# Designing an Antibody Fv Against a DUF2218 Protein

The target was a DUF2218 domain-containing protein from Roseobacteraceae.

Target sequence: MFTSTAKFTTQRASGYLQQLCKHFAHKIEVQFDATSGLITFPFGQCVLAAEDGVLEFTVSGETQADLTQTRRVIASHFERFAFREHPKLDWQPVVSA

Starting Fv, with the heavy chain (HC) and light chain (LC) each numbered sequentially: VH: EVQLQQSGPELVRPGASMKISCKASGYTFTDYDMNWVKQSHGKNLEWIGLIFPLSGYTSYNQKFKGKATLTVDKSSSTAYMELLSLTSEDSAVYYCARLRDPSRGGEEGLYWGQGTTLTVSS VL: QAVVTQESALTTSPGETVTLTCRSSTGAEEDDDFINWVQEKPDHLFTGLIGGTSNRAPGVPARFSGSLIGDKAALTITGAQTEDEAIYFCALVDVFDWVFGGGTKLTVL

Predicted complex (target, then binder):
């Protein structure tokens, strides 16, 4: 199991969390509320948390390639929804469990 | 410079199978999905599916499940599509394409192969 | 299943501005803003023009622009040229799935 985490400071943390989760929910398994989310992809998973003006992403995959795909999917969608804030996610080093 | 070079035209008999190749150059092959598109008579375009070369993940249009199989050879930067149990309805031009993918950040280039004409004839 | 609708044909003249439109039956492009425009010239020559609704691909002339007008995506050619005579497809992408419109044949006389 490989994981990677990124945080983004924004006044719209809960808004972006819900927008992302709603977007994926019509295609794949998603559970969310205003402050937390879990998106389950065929190749990995993303946990979202929105608290104190920070949106936190934790992505995981069984292999490094799966983690890379999960991270790519989440980052590209978030960057597009939040394009006016010009987001650039700063991913922490990959951790193996 | 990004290029997608497809294998040449094919004339095959009904019931056969065949494999189309798409060699990519000018970019990091494993960083982008490779898509396949069918263009039928009347100019209609249909998305067949995609493959992400790094993970081998595939996603198919339901219409083409069981008809098409997508693979890659990462060492040669080549994508393949195999079409099975060919009928006259499979006669078309087939393209590989690096399309804009909302799941992919970074480069926005849109690149298409030159097409591979498949004719299924008895 | 989404249906993407385009004008079947349009005619313009050199130097004029023409706008092609693209509408999804489900409105999915309004949620995602992920509309792509592709040009097909004779002998199956495909050129990607616009990605992400408004982002011009590298090397595409500035006369091509993409936008949203109401509930439709639009491709505008400002100062059409005779070489712009082609078929123009829009494509809707939703996460993994792509749906193409039927294409608009543009004639430049």

All structures and binding effects described here were computed predictions, and none was measured.

## HC CDR3

The first variant carried HC Glu108→Asp, at a position with no stable contact to the target. Predicted affinity was much higher, and this variant became the parent sequence. HC Asp108 formed a salt bridge with target Arg80, while HC Phe52 stopped packing against target Arg72. The mutation kept the negative charge but shortened the side chain by a methylene, so the gain probably came from better placement of the carboxylate.

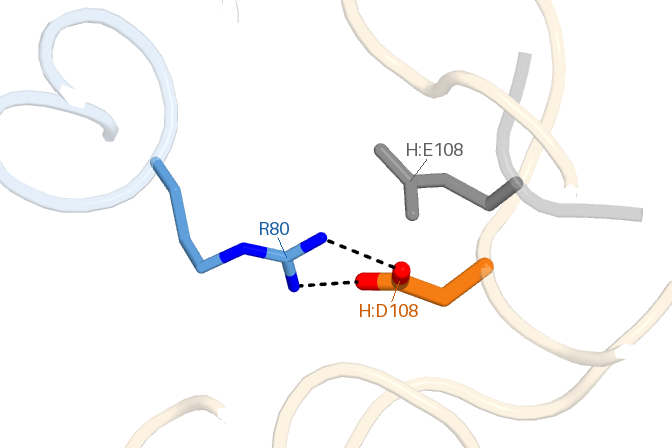
HC Glu108→Asp beside target Arg80, with the old side chain in gray, the new one in orange and the target in blue. Only one of the repeated predictions is pictured each time, with dashes for its possible hydrogen bonds; the text goes by what most predictions agree on, which may be fewer bonds.

## LC CDR3 and the HC loops

The next variant combined HC Ser55→Ile, HC Tyr57→Arg, HC Arg104→Tyr and LC Phe96→Tyr. HC Ser55 had hydrogen-bonded to target Gln69, HC Tyr57 had rested against target Pro42, Phe43 and Gln69, and HC Arg104 had sat near the like charge of target Arg72. LC Phe96 had nestled against target Phe24, Lys27, Ile28, Phe41 and Pro42. Together the mutations gave a much lower predicted affinity, and the complex could not be modelled reliably. Disturbing these aromatic contacts may have outweighed any relief of charge repulsion, but no single mutation could be blamed.

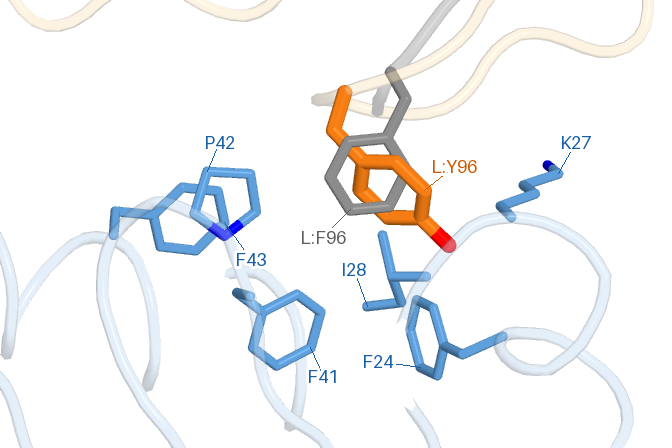
LC Phe96→Tyr with target Phe24, Lys27, Ile28, Phe41, Pro42 and Phe43.

LC Phe96→Ile, made alone, placed a branched aliphatic side chain at that same largely hydrophobic patch. Predicted affinity fell far below that of the parent sequence, with no dependable structure to inspect. Hydrophobicity alone was apparently insufficient, and the patch may have needed the reach and flat face of a phenyl ring.

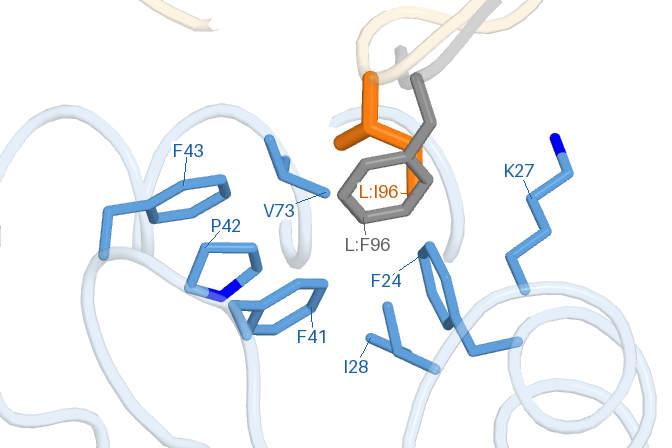
LC Phe96→Ile among target residues including Phe24, Ile28, Phe41 and Phe43.

In the same loop, LC Asp94→Thr replaced a residue that had packed against target Lys27 and formed a salt bridge with it. The result was a much lower predicted affinity and an uncertain binding geometry. Threonine can hydrogen-bond but carries no charge, so losing the ion pair was a likely cause.

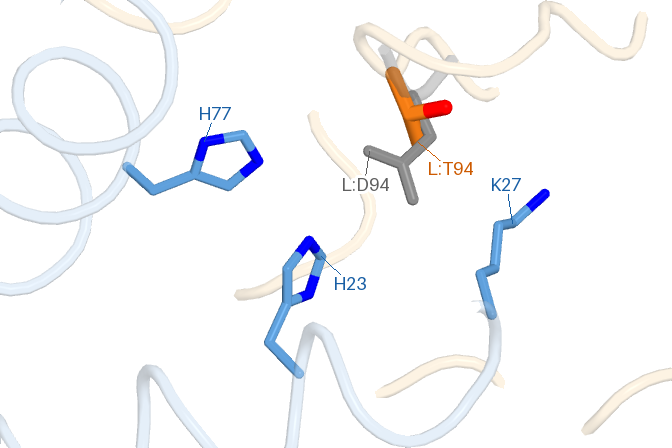
LC Asp94→Thr with target His23, Lys27 and His77.

## The CDR1 loops and HC CDR2

HC Asp31→Glu lengthened a CDR1 residue that had held target Arg72 through a salt bridge, packing and a backbone hydrogen bond. Predicted affinity was much lower. HC Glu31 only grazed that arginine, and the salt bridge from HC Asp108 to target Arg80 disappeared. New backbone hydrogen bonds, from HC Pro102 to target Ser76 and from LC Asp33 to target Arg80, did not compensate. As at HC position 108, the length of the acid seemed to matter even when its charge was unchanged.

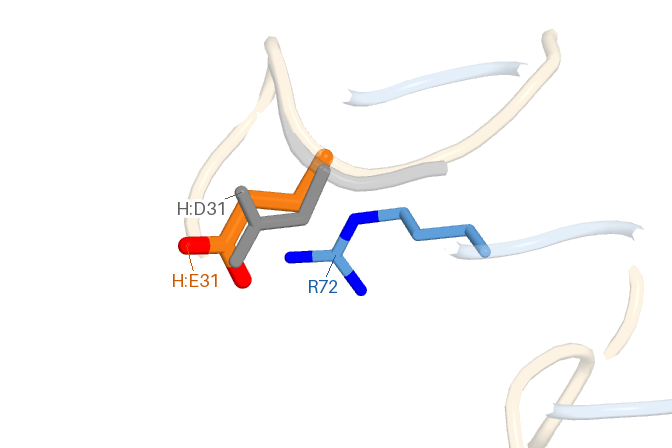
HC Asp31→Glu beside target Arg72.

Another variant brought together HC Asp31→Tyr, HC Phe52→Leu, HC Leu54→His and LC Asp31→Asn. In the parent sequence, HC Asp31 had engaged target Arg72, HC Phe52 had touched target Gln69, HC Leu54 had lain against target Ala65 and Thr68, and LC Asp31 had hydrogen-bonded to target His23. This combination had far lower predicted affinity and yielded no trustworthy complex. The HC mutations all faced one target helix and may have loosened the hold on it, although their effects could not be separated from the LC change.

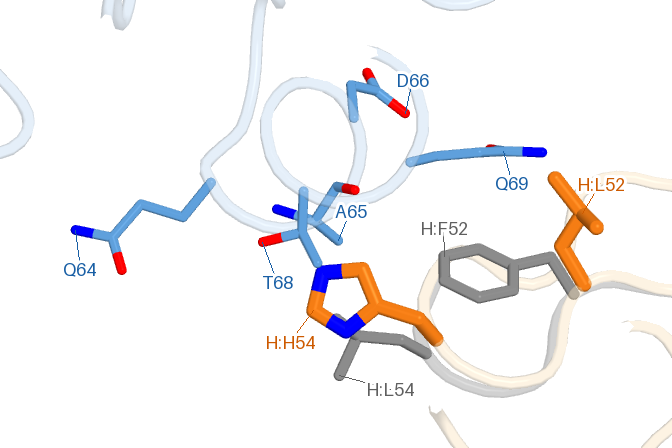
HC Phe52→Leu and HC Leu54→His with target Gln64, Ala65, Asp66, Thr68 and Gln69.

HC Ser55→Asn altered the CDR2 residue that had hydrogen-bonded to target Gln69. Predicted affinity was higher, and the mutation joined HC Asp108 in the parent sequence. HC Asn55 hydrogen-bonded to target Asp66 and packed against target Ala65 and Gln69, suggesting that the longer amide reached a partner that serine could not.

Other shifts may also have mattered. HC Phe52 met target Phe43, and backbone hydrogen bonds linked HC Thr30 to target Arg72 and LC Asp33 to target Arg80. Meanwhile, HC Tyr57 lost its packing against target Gln69, as did LC Asp94 and LC Phe96 against target Lys27.

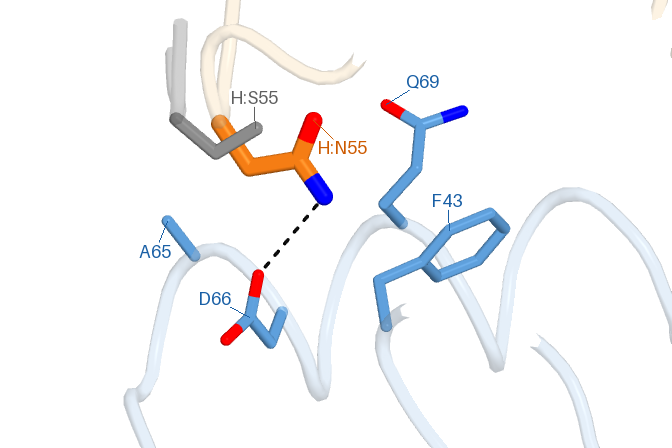
HC Ser55→Asn with target Phe43, Ala65, Asp66 and Gln69.

HC Phe52→Arg and HC Leu54→Arg were then combined with LC Asp33→Pro and LC Phe34→Asn. The old HC residues had covered target Phe43, Ala65, Thr68 and Gln69. LC Asp33 had contacted target Arg80 by packing and a backbone hydrogen bond, and LC Phe34 had lain against target His23, His77, Arg80 and Phe81. Predicted affinity dropped steeply, and no convincing bound arrangement emerged. Replacing hydrophobic contacts with charged or polar groups was one plausible cause, and the backbone constraint of proline was another.

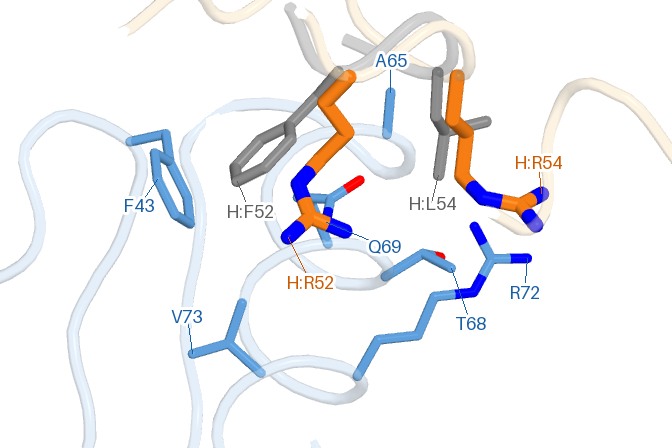
HC Phe52→Arg and HC Leu54→Arg with target Phe43, Ala65, Thr68, Gln69, Arg72 and Val73.

## The CDR3 loops and the patch around target Phe43

LC Phe96→Asn put a small amide in place of the ring that had contacted target Phe24, Ile28, Phe41, Pro42 and Phe43. Predicted affinity was far lower, and the new contacts could not be assigned with confidence. A polar side chain probably covered this nonpolar surface poorly. Along with the isoleucine variant, this pointed to a need for both hydrophobicity and the shape of phenylalanine.

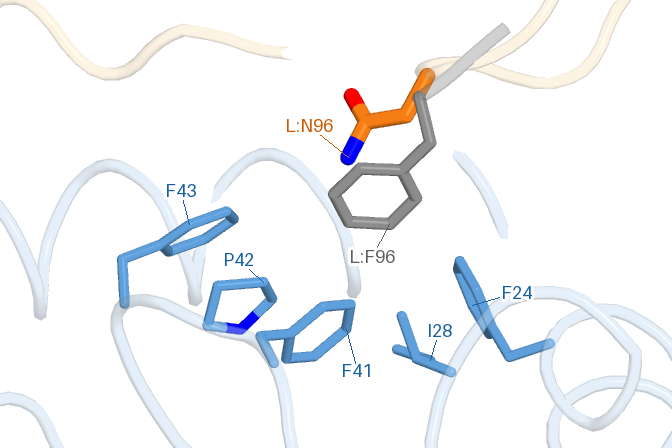
LC Phe96→Asn with target Phe24, Ile28, Phe41, Pro42 and Phe43.

HC Leu99→Lys introduced a charge at a CDR3 position that had no persistent target contact. Predicted affinity was essentially unchanged, and the parent sequence was kept. The lysine did not engage the target either, which probably explained the tolerance.

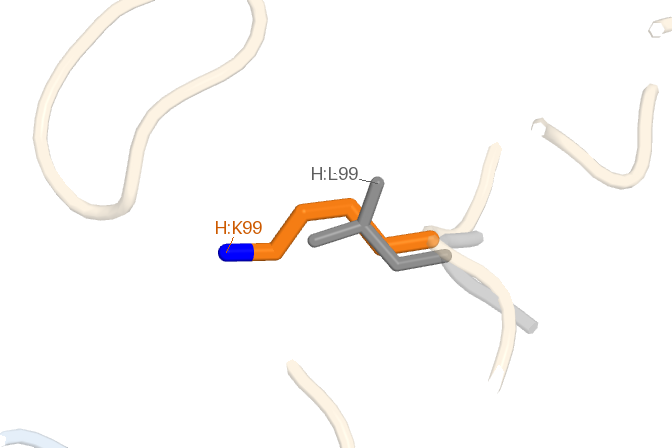
HC Leu99→Lys, with no target residue near enough to be shown.

HC Tyr57→Val removed the CDR2 ring that had leaned on target Pro42 and Phe43. A much lower predicted affinity followed, without a well-defined complex. Aromatic rings pack well against proline and phenylalanine, and valine was probably too short to provide a similar surface.

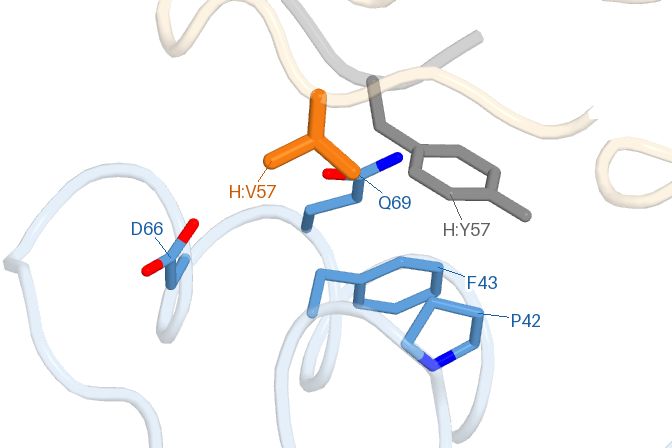
HC Tyr57→Val with target Pro42, Phe43, Asp66 and Gln69.

## Around target Gln69 and Arg80

The next variant carried HC Phe52→Met, HC Leu99→Lys, HC Asp101→Glu and LC Asp33→Asn. HC Phe52 had packed against target Phe43 and Gln69, and LC Asp33 had met target Arg80 through packing and a backbone hydrogen bond. Neither HC CDR3 residue had touched the target consistently. Predicted affinity rose, and all four mutations entered the parent sequence.

HC Met52 kept the same packing partners, while HC Lys99 and HC Glu101 made no lasting target contact. LC Asn33 still lay against target Arg80 but lacked the hydrogen bond. Elsewhere, HC Asp33 gained a hydrogen bond to target Gln69. Flexible methionine may have eased the fit there, but the gain could be credited only to the whole set.

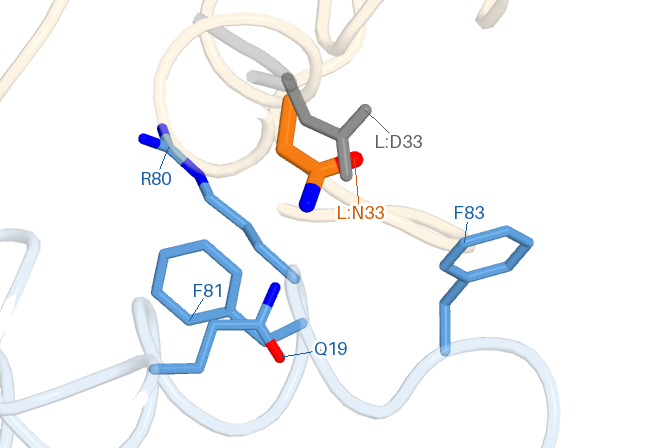
LC Asp33→Asn with target Gln19, Arg80, Phe81 and Phe83.

HC Asp33→Tyr replaced the residue that had just gained that hydrogen bond to target Gln69. This variant had lower predicted affinity. The tyrosine only brushed target Gln69 and Val73, although HC Leu54 gained packing against target Gln69. The bulky ring apparently offered too little to make up for the lost polar interaction.

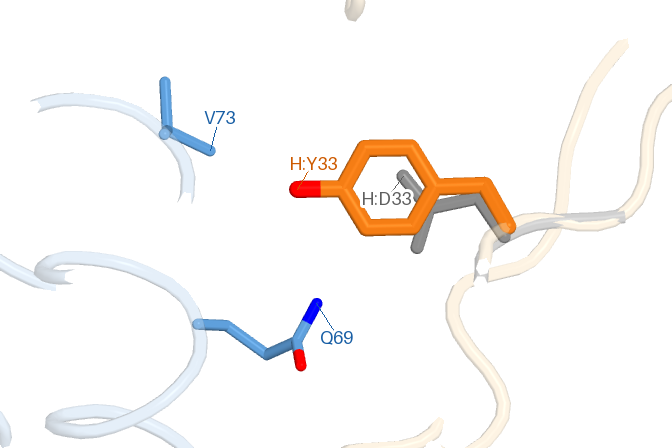
HC Asp33→Tyr with target Gln69 and Val73.

## Around HC Leu54 and LC Asp94

HC Leu54→Phe was tried with HC Arg104→Phe, HC Gly105→Asp and LC Asp94→Asn. HC Leu54 had contacted target Ala65 and Thr68, whereas the HC CDR3 residues had no regular target partners. LC Asp94 had hydrogen-bonded to target His23 and His77, besides packing and forming a salt bridge with target Lys27. Predicted affinity was much lower, and the placement of the Fv was uncertain. Loss of the LC Asp94 charge would fit the earlier threonine result, though the other mutations could have contributed.

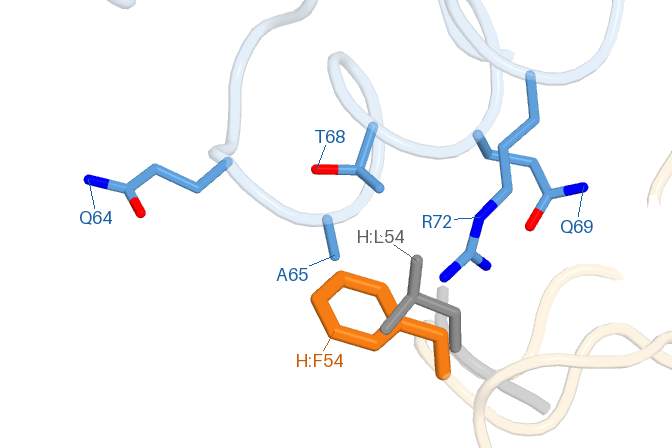
HC Leu54→Phe with target Gln64, Ala65, Thr68, Gln69 and Arg72.

HC Met52→Gly was tried with HC Leu54→Gln, HC Gly106→Asn and LC Asp94→Glu. HC Met52 had touched target Phe43 and Gln69, HC Leu54 had touched target Ala65 and Thr68, and HC Gly106 had no stable contact. LC Asp94 had engaged target His23, Lys27 and His77. Predicted affinity came out far lower, with no reliable model of the contacts. The HC CDR2 mutations removed nonpolar surface, and the longer LC acid may have fitted its partners poorly, but neither effect was isolated.

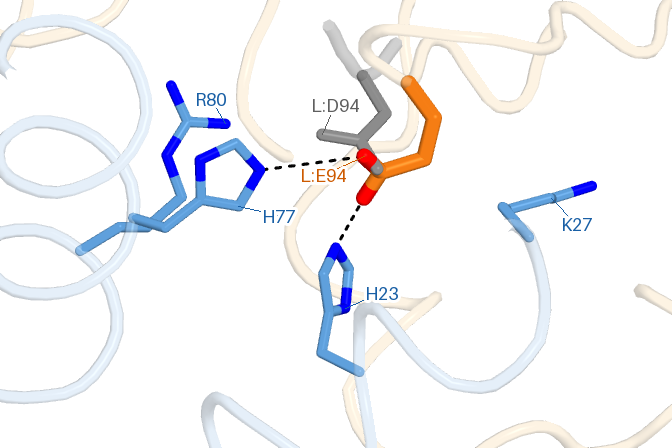
LC Asp94→Glu with target His23, Lys27, His77 and Arg80.

## The whole interface

The best design overall carried HC Phe52→Met, HC Ser55→Asn, HC Leu99→Lys, HC Asp101→Glu, HC Glu108→Asp and LC Asp33→Asn. Its predicted affinity was much higher than that of the starting Fv, and its interface was modelled with confidence.

Final sequence: VH: EVQLQQSGPELVRPGASMKISCKASGYTFTDYDMNWVKQSHGKNLEWIGLIMPLNGYTSYNQKFKGKATLTVDKSSSTAYMELLSLTSEDSAVYYCARKREPSRGGEDGLYWGQGTTLTVSS VL: QAVVTQESALTTSPGETVTLTCRSSTGAEEDDNFINWVQEKPDHLFTGLIGGTSNRAPGVPARFSGSLIGDKAALTITGAQTEDEAIYFCALVDVFDWVFGGGTKLTVL

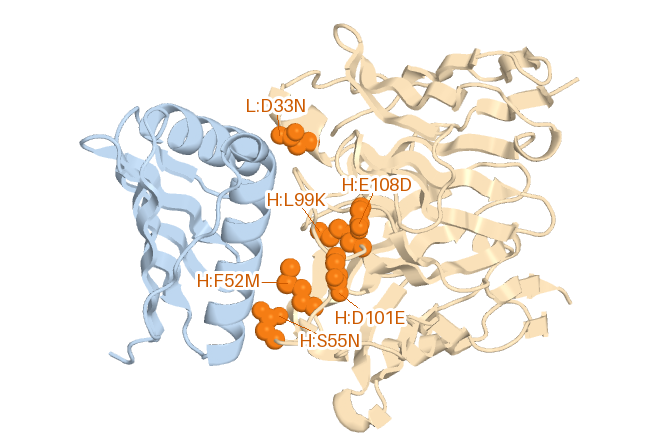
The final complex, with the target in pale blue, the binder in pale orange and side chains that differ from the start as orange spheres.

The predictions favored aromatic rings against the target's hydrophobic patch: LC Phe96 at target Phe24, Ile28 and Phe41 through Phe43, and HC Tyr57 at target Pro42 and Phe43. HC Met52, HC Leu54 and LC Phe34 supplied further nonpolar packing, though those positions were never varied alone.

They also favored short acids facing basic residues, with HC Asp31 at target Arg72 and LC Asp94 at target Lys27. Aspartate was preferred at HC position 108 too, although its salt bridge to target Arg80 was not among the final design's contacts. Compact hydrogen-bonding side chains suited target Asp66 and Gln69, which were met by HC Asn55 and HC Asp33.

By these predictions, the changes to avoid were replacing the rings at LC Phe96 or HC Tyr57 with smaller side chains, neutralizing LC Asp94, putting a bulky ring at HC Asp33, and lengthening HC Asp31 by even one methylene.